Researcher: The target is a Streptomyces DNA ligase, or possibly one domain of it, and the binder is an 83-residue minibinder.

Target: MEFPIKVALAQAAPTIPEGPGWWYEPKLDGHRTVLRRTGETVVLYARSGRVVIQHWMDLAVAGMGLRPGTVLDGEAVIWRDGRLDFTAAQSRAASSVTRARALAALYPASYICWDVLQHPDPQIGDCRSRPYTERRALLLELLADVDPPIQAVPATDDRDVAVLWYDALREQGIEGIVCKRDEASYPSGRRREWVKVRHADTLDALVLGFTGPRLRPHHLVLAVGDEGGPARVSARLEPVLAARVGEFLDGAVVMGERRAEGEPYTPVETDLVVEVLAGSGRHGTLTVVRMR

Starting binder: MLSKEDKEFLERFKKKVKGRADPKELFKMVIEFYDKHKEMIQARFFLKFVKKYMAKEELTEEEKEKLYYVMEKHVDILLELIN

Predicted complex (target, then binder):
Amino acid sequence: MEFPIKVALAQAAPTIPEGPGWWYEPKLDGHRTVLRRTGETVVLYARSGRVVIQHWMDLAVAGMGLRPGTVLDGEAVIWRDGRLDFTAAQSRAASSVTRARALAALYPASYICWDVLQHPDPQIGDCRSRPYTERRALLLELLADVDPPIQAVPATDDRDVAVLWYDALREQGIEGIVCKRDEASYPSGRRREWVKVRHADTLDALVLGFTGPRLRPHHLVLAVGDEGGPARVSARLEPVLAARVGEFLDGAVVMGERRAEGEPYTPVETDLVVEVLAGSGRHGTLTVVRMR
Amino acid sequence: MLSKEDKEFLERFKKKVKGRADPKELFKMVIEFYDKHKEMIQARFFLKFVKKYMAKEELTEEEKEKLYYVMEKHVDILLELIN
Repeated sequence: MEFPIKVALAQAAPTIPEGPGWWYEPKLDGHRTVLRRTGETVVLYARSGRVVIQHWMDLAVAGMGLRPGTVLDGEAVIWRDGRLDFTAAQSRAASSVTRARALAALYPASYICWDVLQHPDPQIGDCRSRPYTERRALLLELLADVDPPIQAVPATDDRDVAVLWYDALREQGIEGIVCKRDEASYPSGRRREWVKVRHADTLDALVLGFTGPRLRPHHLVLAVGDEGGPARVSARLEPVLAARVGEFLDGAVVMGERRAEGEPYTPVETDLVVEVLAGSGRHGTLTVVRMR
Repeated sequence: MLSKEDKEFLERFKKKVKGRADPKELFKMVIEFYDKHKEMIQARFFLKFVKKYMAKEELTEEEKEKLYYVMEKHVDILLELIN
């Protein structure tokens, strides 16, 4: 198994699919994280494949209780005021090492995982080609004797329960439902086998570049939706968000000026994904609501 | 992570749901389980969902049957963690 892993991606859909062979999981509001337990330590990878253990040392310590050779896919989340708090998770992920340690002491993280990518038994090994139901069974077996903060995500094959979760748990930080085929392999780097149904009319967008100062960008230039669409320019960023984006992009490779929607911008090499609200109409304003 | 005592508690709860016990009795049991397992995501979900029904002064017969159905489903999800 080569690291970093290309994580599975979900394709957006407007409704929770019906029919046999579907499994449903709550979509958690946190930071996507692959946890690797080596023989000696724990390595944590962000969605991008960047090593992020320095931000999540509390989860790394908890991960030392896993059997060496275990690789999990899940979400780093922070419970605050009885709900999943994405802003707290984002602040942790964007902070310095010293600040992240202080935040971990105040607001400990949980790791809620939905998949096992590698099993510690050498006869099992890499699980990614196995059906979802087999990978979930292996996950539950691995976690049977593991204490919080590492936990398996709830899952059901009952669509009526998934609809109840979707309707009832929004205020607890559940963004929607992720739907998976029982016989599907792990869809490494692809938006094919997993379907997500979200509450908000928000979209994920890849950051292509920015306008204005690097440390406090005015606008982001985005790739939104399917391939082949033109680059779009966001509304002006909120000041706090602009500062956080600038911190994330610190040290990223920038390129020569380009244009999008008639605006000059600075292209940047980054894996930063942001969540946007699209305004009404054909050319509705894109408002960046948060970093993913 | 769930003990033998937790399994026995959840099985008793499931029997009471199948027997259509008074929802107020069942709410107390959900709160008891949550208080023991506050860091468990399944316990948090269970309490939060049930809590919305607790806020109602009365439940119709249709609402009670939906509640019993959902309670049984969530208990089954918890029991799967225990093998």

Where do they meet?

Modeller: The binder's third and fourth helices cover a largely hydrophobic target surface that includes W79, P154, L164, W165 and L169, along with polar Q151, D158 and Q172. Every structure and binding outcome here is a computer prediction, and none is measured. Each trial edits the best design so far, called the template.

Researcher: Trial 1 changes F to S at position 45. What happens?

Modeller: Binder F45, in helix 3, rests against target P26, P154, L169 and I174. The edit is a large predicted loss. No reliable pose emerges, probably because a small polar serine cannot fill that hydrophobic patch.

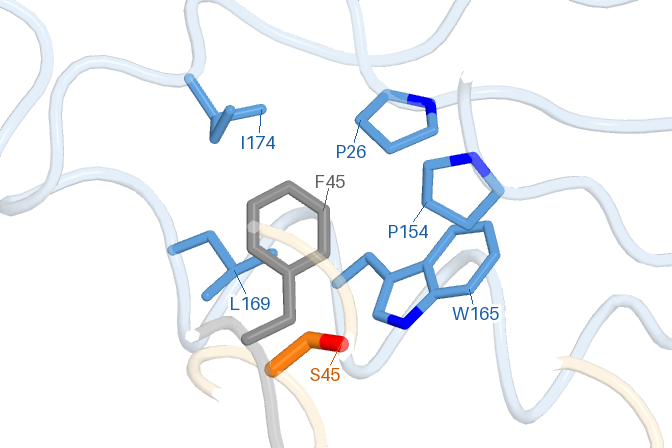
F to S at position 45, with the old side chain gray, the new one orange, and target residues including P26, P154, L169 and I174 blue. Here and below, any dashes link polar atoms that lie close in one sampled model; the text follows the consensus of the predictions, so the two can differ.

Researcher: Trial 2 combines I to L at position 41, R to I at 44 and F to W at 49.

Modeller: All lie in helix 3. Binder I41 touches target W79, I112, Q151 and P154, R44 meets W79, and F49 meets L164 and A168. Predicted affinity decreases, so the template stays. Position 41 loses I112 and its packing against Q151, and position 49 loses A168. Poorer packing may outweigh a new salt bridge from binder E80 to target R136, though no edit is isolated.

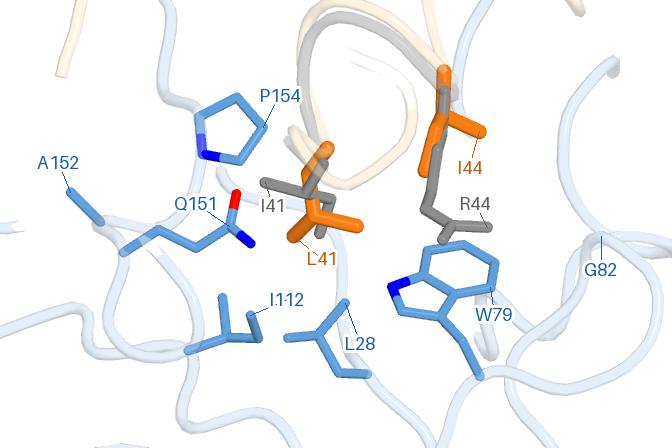
I to L at position 41 and R to I at 44, near target W79, I112 and Q151.

Researcher: What about trial 3, K to Q at position 48?

Modeller: Binder K48, in helix 3, lies against target Q172. The prediction is essentially unchanged, and lysine stays. Glutamine keeps that contact, suggesting the positive charge is dispensable.

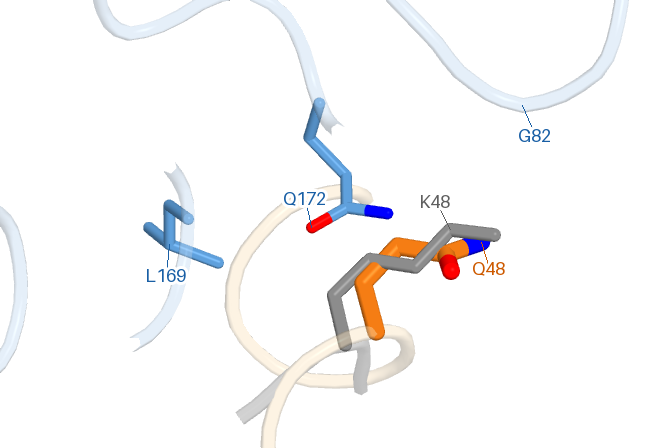
K to Q at position 48, beside target L169 and Q172.

Researcher: Trial 4 is I to Y at position 77.

Modeller: Binder I77, in helix 4, leans on target W165. The variant comes out behind in the prediction and is dropped. Tyrosine hydrogen-bonds to target R136 and reaches P154 but leaves W165, whose nonpolar contact may be worth more.

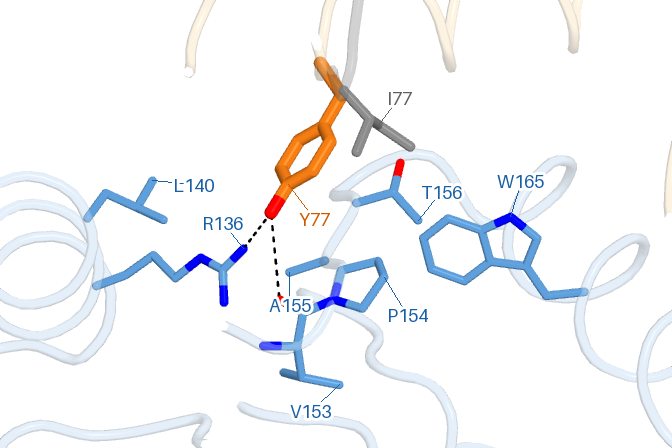
I to Y at position 77, with target R136, P154 and W165.

Researcher: Trial 5 makes Q to Y at position 42, R to M at 44 and I to A at 77.

Modeller: Binder Q42, in helix 3, hydrogen-bonds to the backbone of target A152 and touches P154, while R44 and I77 meet target W79 and W165 respectively. The combination is computed to be strongly unfavorable. Tyrosine keeps P154 without the hydrogen bond, methionine keeps W79, and alanine hardly reaches W165. Lost packing at W165 may contribute, but the edits cannot be separated.

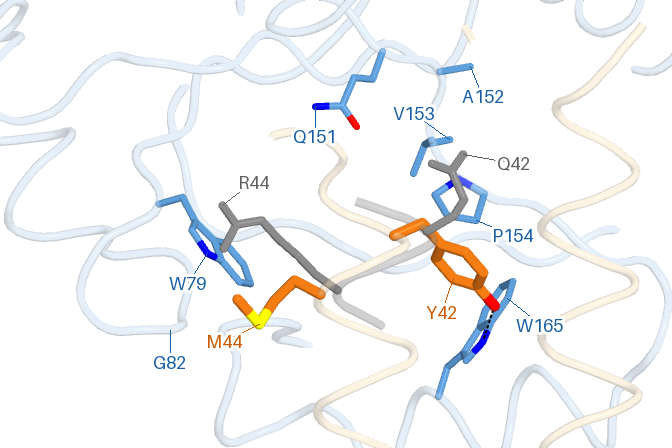
Q to Y at position 42 and R to M at 44, near target W79, A152 and P154.

Researcher: And trial 6, Q to H at position 42?

Modeller: This replaces the same glutamine, with its contacts to target A152 and P154. Predicted affinity increases, and the variant becomes the template. Histidine keeps P154 but gives up the hydrogen bond, while binder M1 shifts along a target loop. The compact ring may suit the proline, though the contacts do not clearly explain the gain.

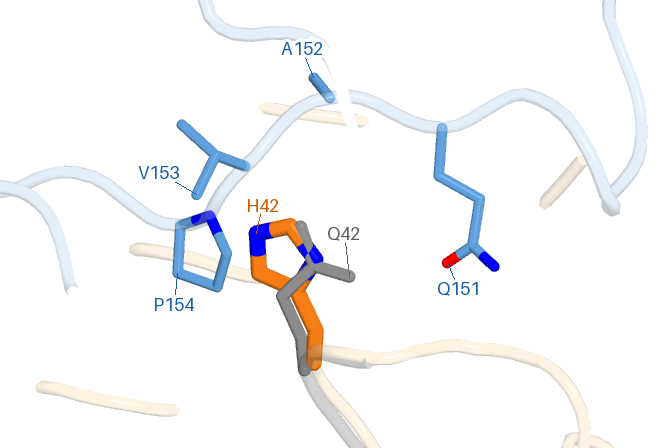
Q to H at position 42, beside target A152 and P154.

Researcher: Trial 7 changes F to I at position 45.

Modeller: The phenylalanine spans target P26, P154, L169 and I174. The edit is a predicted loss and is not kept. Isoleucine holds P154 and L169 and adds W165, but misses P26 and I174. Hydrophobicity alone seems insufficient without the ring's reach.

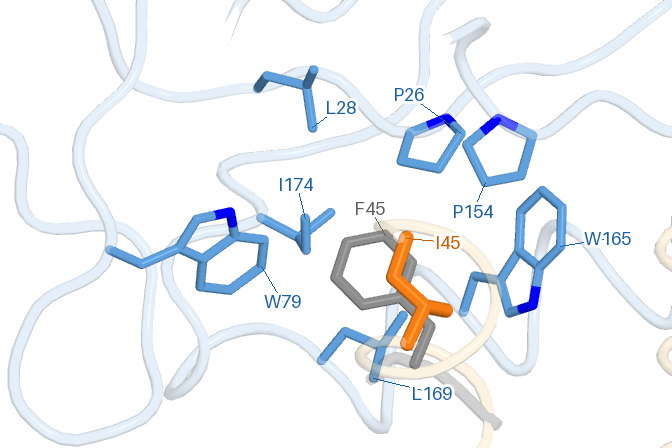
F to I at position 45, among target P26, P154, W165, L169 and I174.

Researcher: How does trial 8, Y to H at position 69, fare?

Modeller: Binder Y69, in helix 4, hydrogen-bonds to target D158 and lies against D160. The edit is computed to be unfavorable, so tyrosine stays. Histidine preserves the bond but loses D160, and binder F49 slips off target A168. Reduced packing may be the cost in this template.

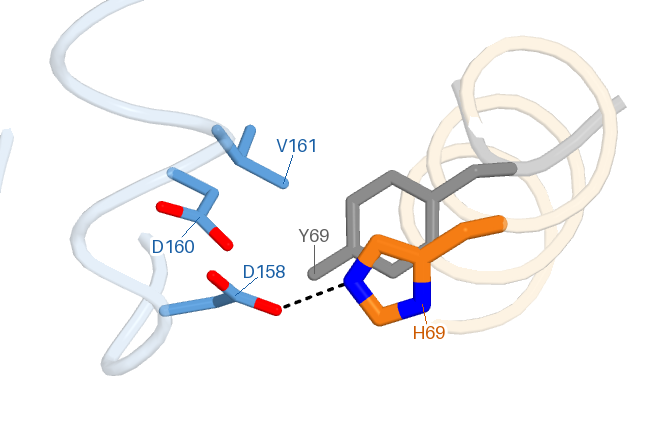
Y to H at position 69, near target D158 and D160.

Researcher: Trial 9 is K to A at position 48.

Modeller: The lysine's partner is target Q172. Predicted affinity holds about level, and the template is unchanged. Even alanine touches Q172, so a long side chain appears unnecessary.

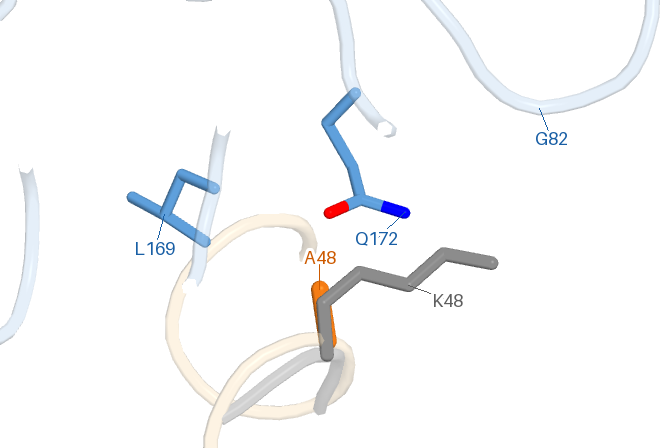
K to A at position 48, with target L169 and Q172.

Researcher: And trial 10, N to R at position 83?

Modeller: Binder N83, in the terminal loop, only grazes target A144. There is no clear predicted change, and asparagine stays. Arginine also just brushes A144, so the position is probably too peripheral to matter much.

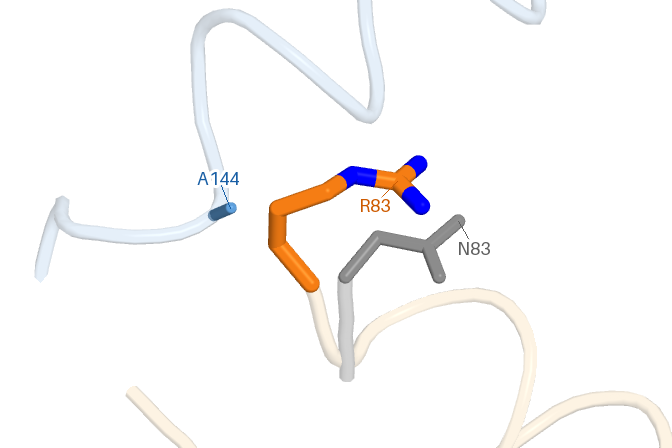
N to R at position 83, beside target A144.

Researcher: Trial 11 combines I to S at position 41, R to N at 44 and F to R at 45.

Modeller: Together the original residues cover target W79, I112, Q151 and the patch around P154. The variant comes out far behind in the prediction. The binder adopts a different pose, with S41 hydrogen-bonding to target E171, R45 against target D167, and N44 lacking a stable partner. These polar replacements probably cannot sustain the hydrophobic interface.

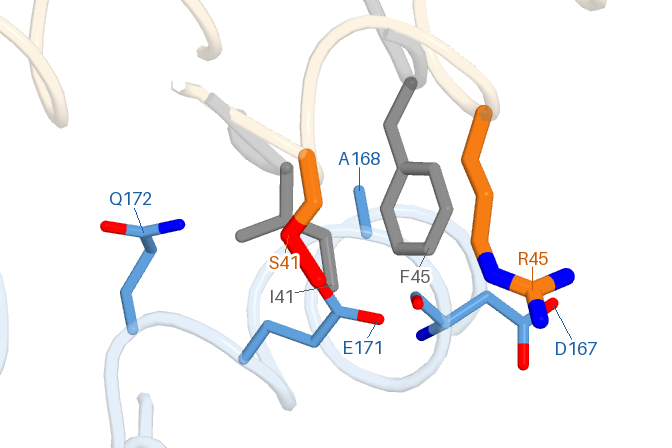
F to R at position 45 and I to S at 41, with the old binder overlaid on the variant's pose, near target D167 and E171.

Researcher: Trial 12 makes R to T at position 44, K to E at 48 and I to A at 77.

Modeller: The old residues touch target W79, Q172 and W165 respectively. Predicted affinity decreases, and the template stands. Threonine keeps W79 and adds target G82, glutamate keeps Q172, and alanine makes no lasting contact. Losing W165 would fit the other edits at position 77, although this trial does not isolate it.

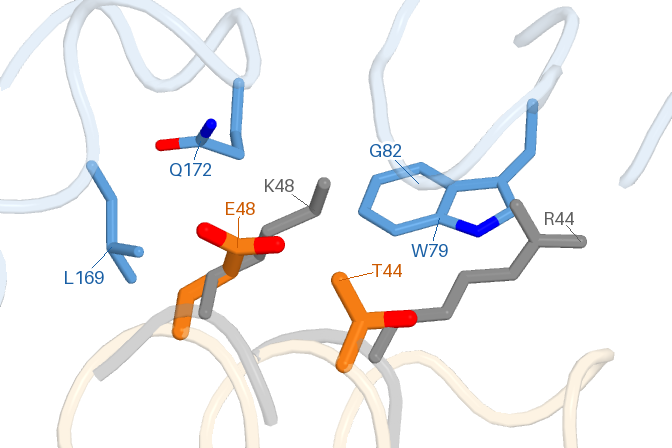
K to E at position 48 and R to T at 44, near target W79, G82 and Q172.

Researcher: Trial 13 combines K to E at position 48, F to V at 49 and Y to H at 69.

Modeller: In the template, K48 meets target Q172, F49 covers target L164, W165, A168 and L169, and Y69 engages target D158 and D160. The result is a predicted gain, and all three edits enter the template. Glutamate adds a hydrogen bond to Q172, valine keeps L164 and L169, and histidine scarcely reaches D158. That histidine was unfavorable alone, so the new bond or an easier fit for the smaller valine may be responsible, but neither is isolated.

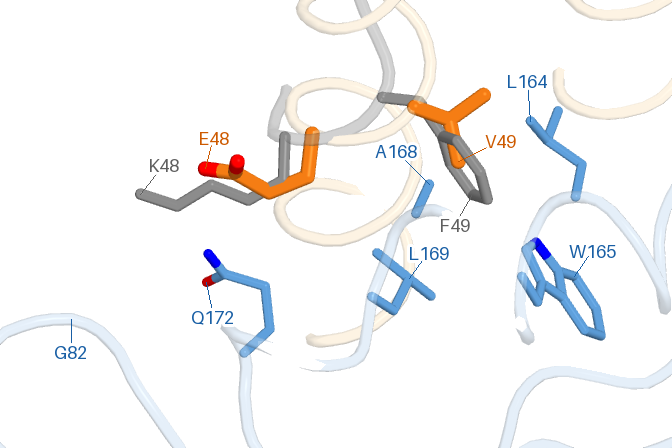
F to V at position 49 and K to E at 48, with target L164, L169 and Q172.

Researcher: Trial 14 makes R to G at position 44, F to E at 45 and E to Q at 48.

Modeller: Binder R44 and F45 share target W79, F45 also fills its usual patch, and E48 bonds to target Q172. Predicted affinity decreases sharply, so none is kept. The binder cannot be placed with confidence. Burying a charge at position 45 is a likely cause, and glycine may also destabilize the helix.

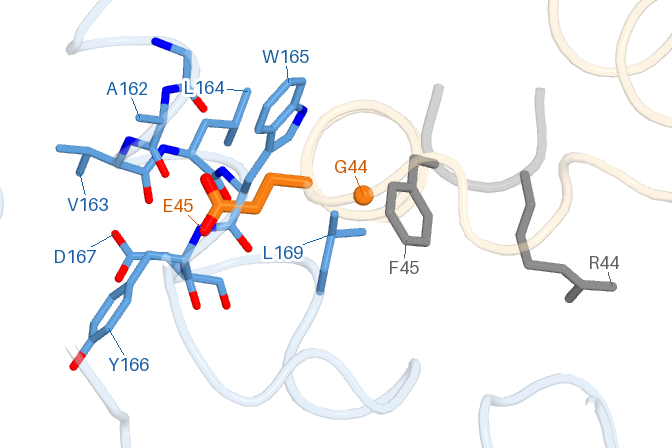
F to E at position 45 and R to G at 44, overlaid on the template's pose, with target L164, W165 and L169.

Researcher: Which design is best overall?

Modeller: The one from trial 13, carrying Q to H at position 42, K to E at 48, F to V at 49 and Y to H at 69. It comes out far ahead of the start in the prediction, with a confidently modelled interface.

Final binder: MLSKEDKEFLERFKKKVKGRADPKELFKMVIEFYDKHKEMIHARFFLEVVKKYMAKEELTEEEKEKLYHVMEKHVDILLELIN

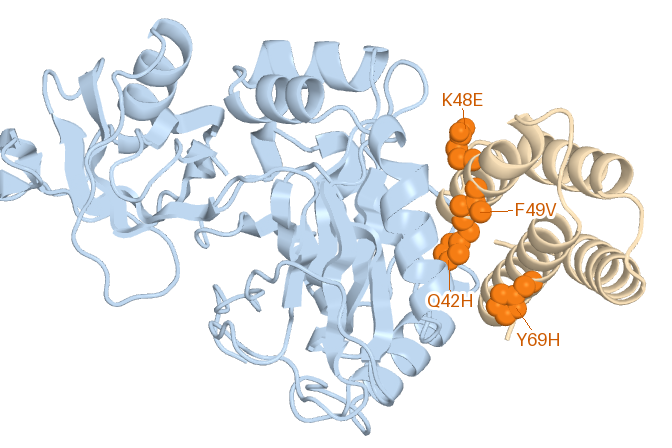
The final complex, with the target pale blue, the binder pale orange and side chains that differ from the start as orange spheres.

Researcher: What does this target want from a binder?

Modeller: The predictions favor an aromatic ring at binder position 45, reaching target P26, P154, L169 and I174, and an aliphatic side chain like isoleucine at 77 against target W165. The best design also retains I41 against target W79 and I112, a salt bridge from K73 to target D158, and a hydrogen bond from H74 to target W165, though none is tested alone.

Around that core, they favor histidine at 42 beside target P154. Glutamate at 48 and valine at 49 are favored as part of a combination, while 48 also tolerates neutral residues and 83 seems to matter little. They argue against small or charged residues at 45, against making 41 and 45 polar together, and against giving up hydrophobic packing at 77, even for a new hydrogen bond.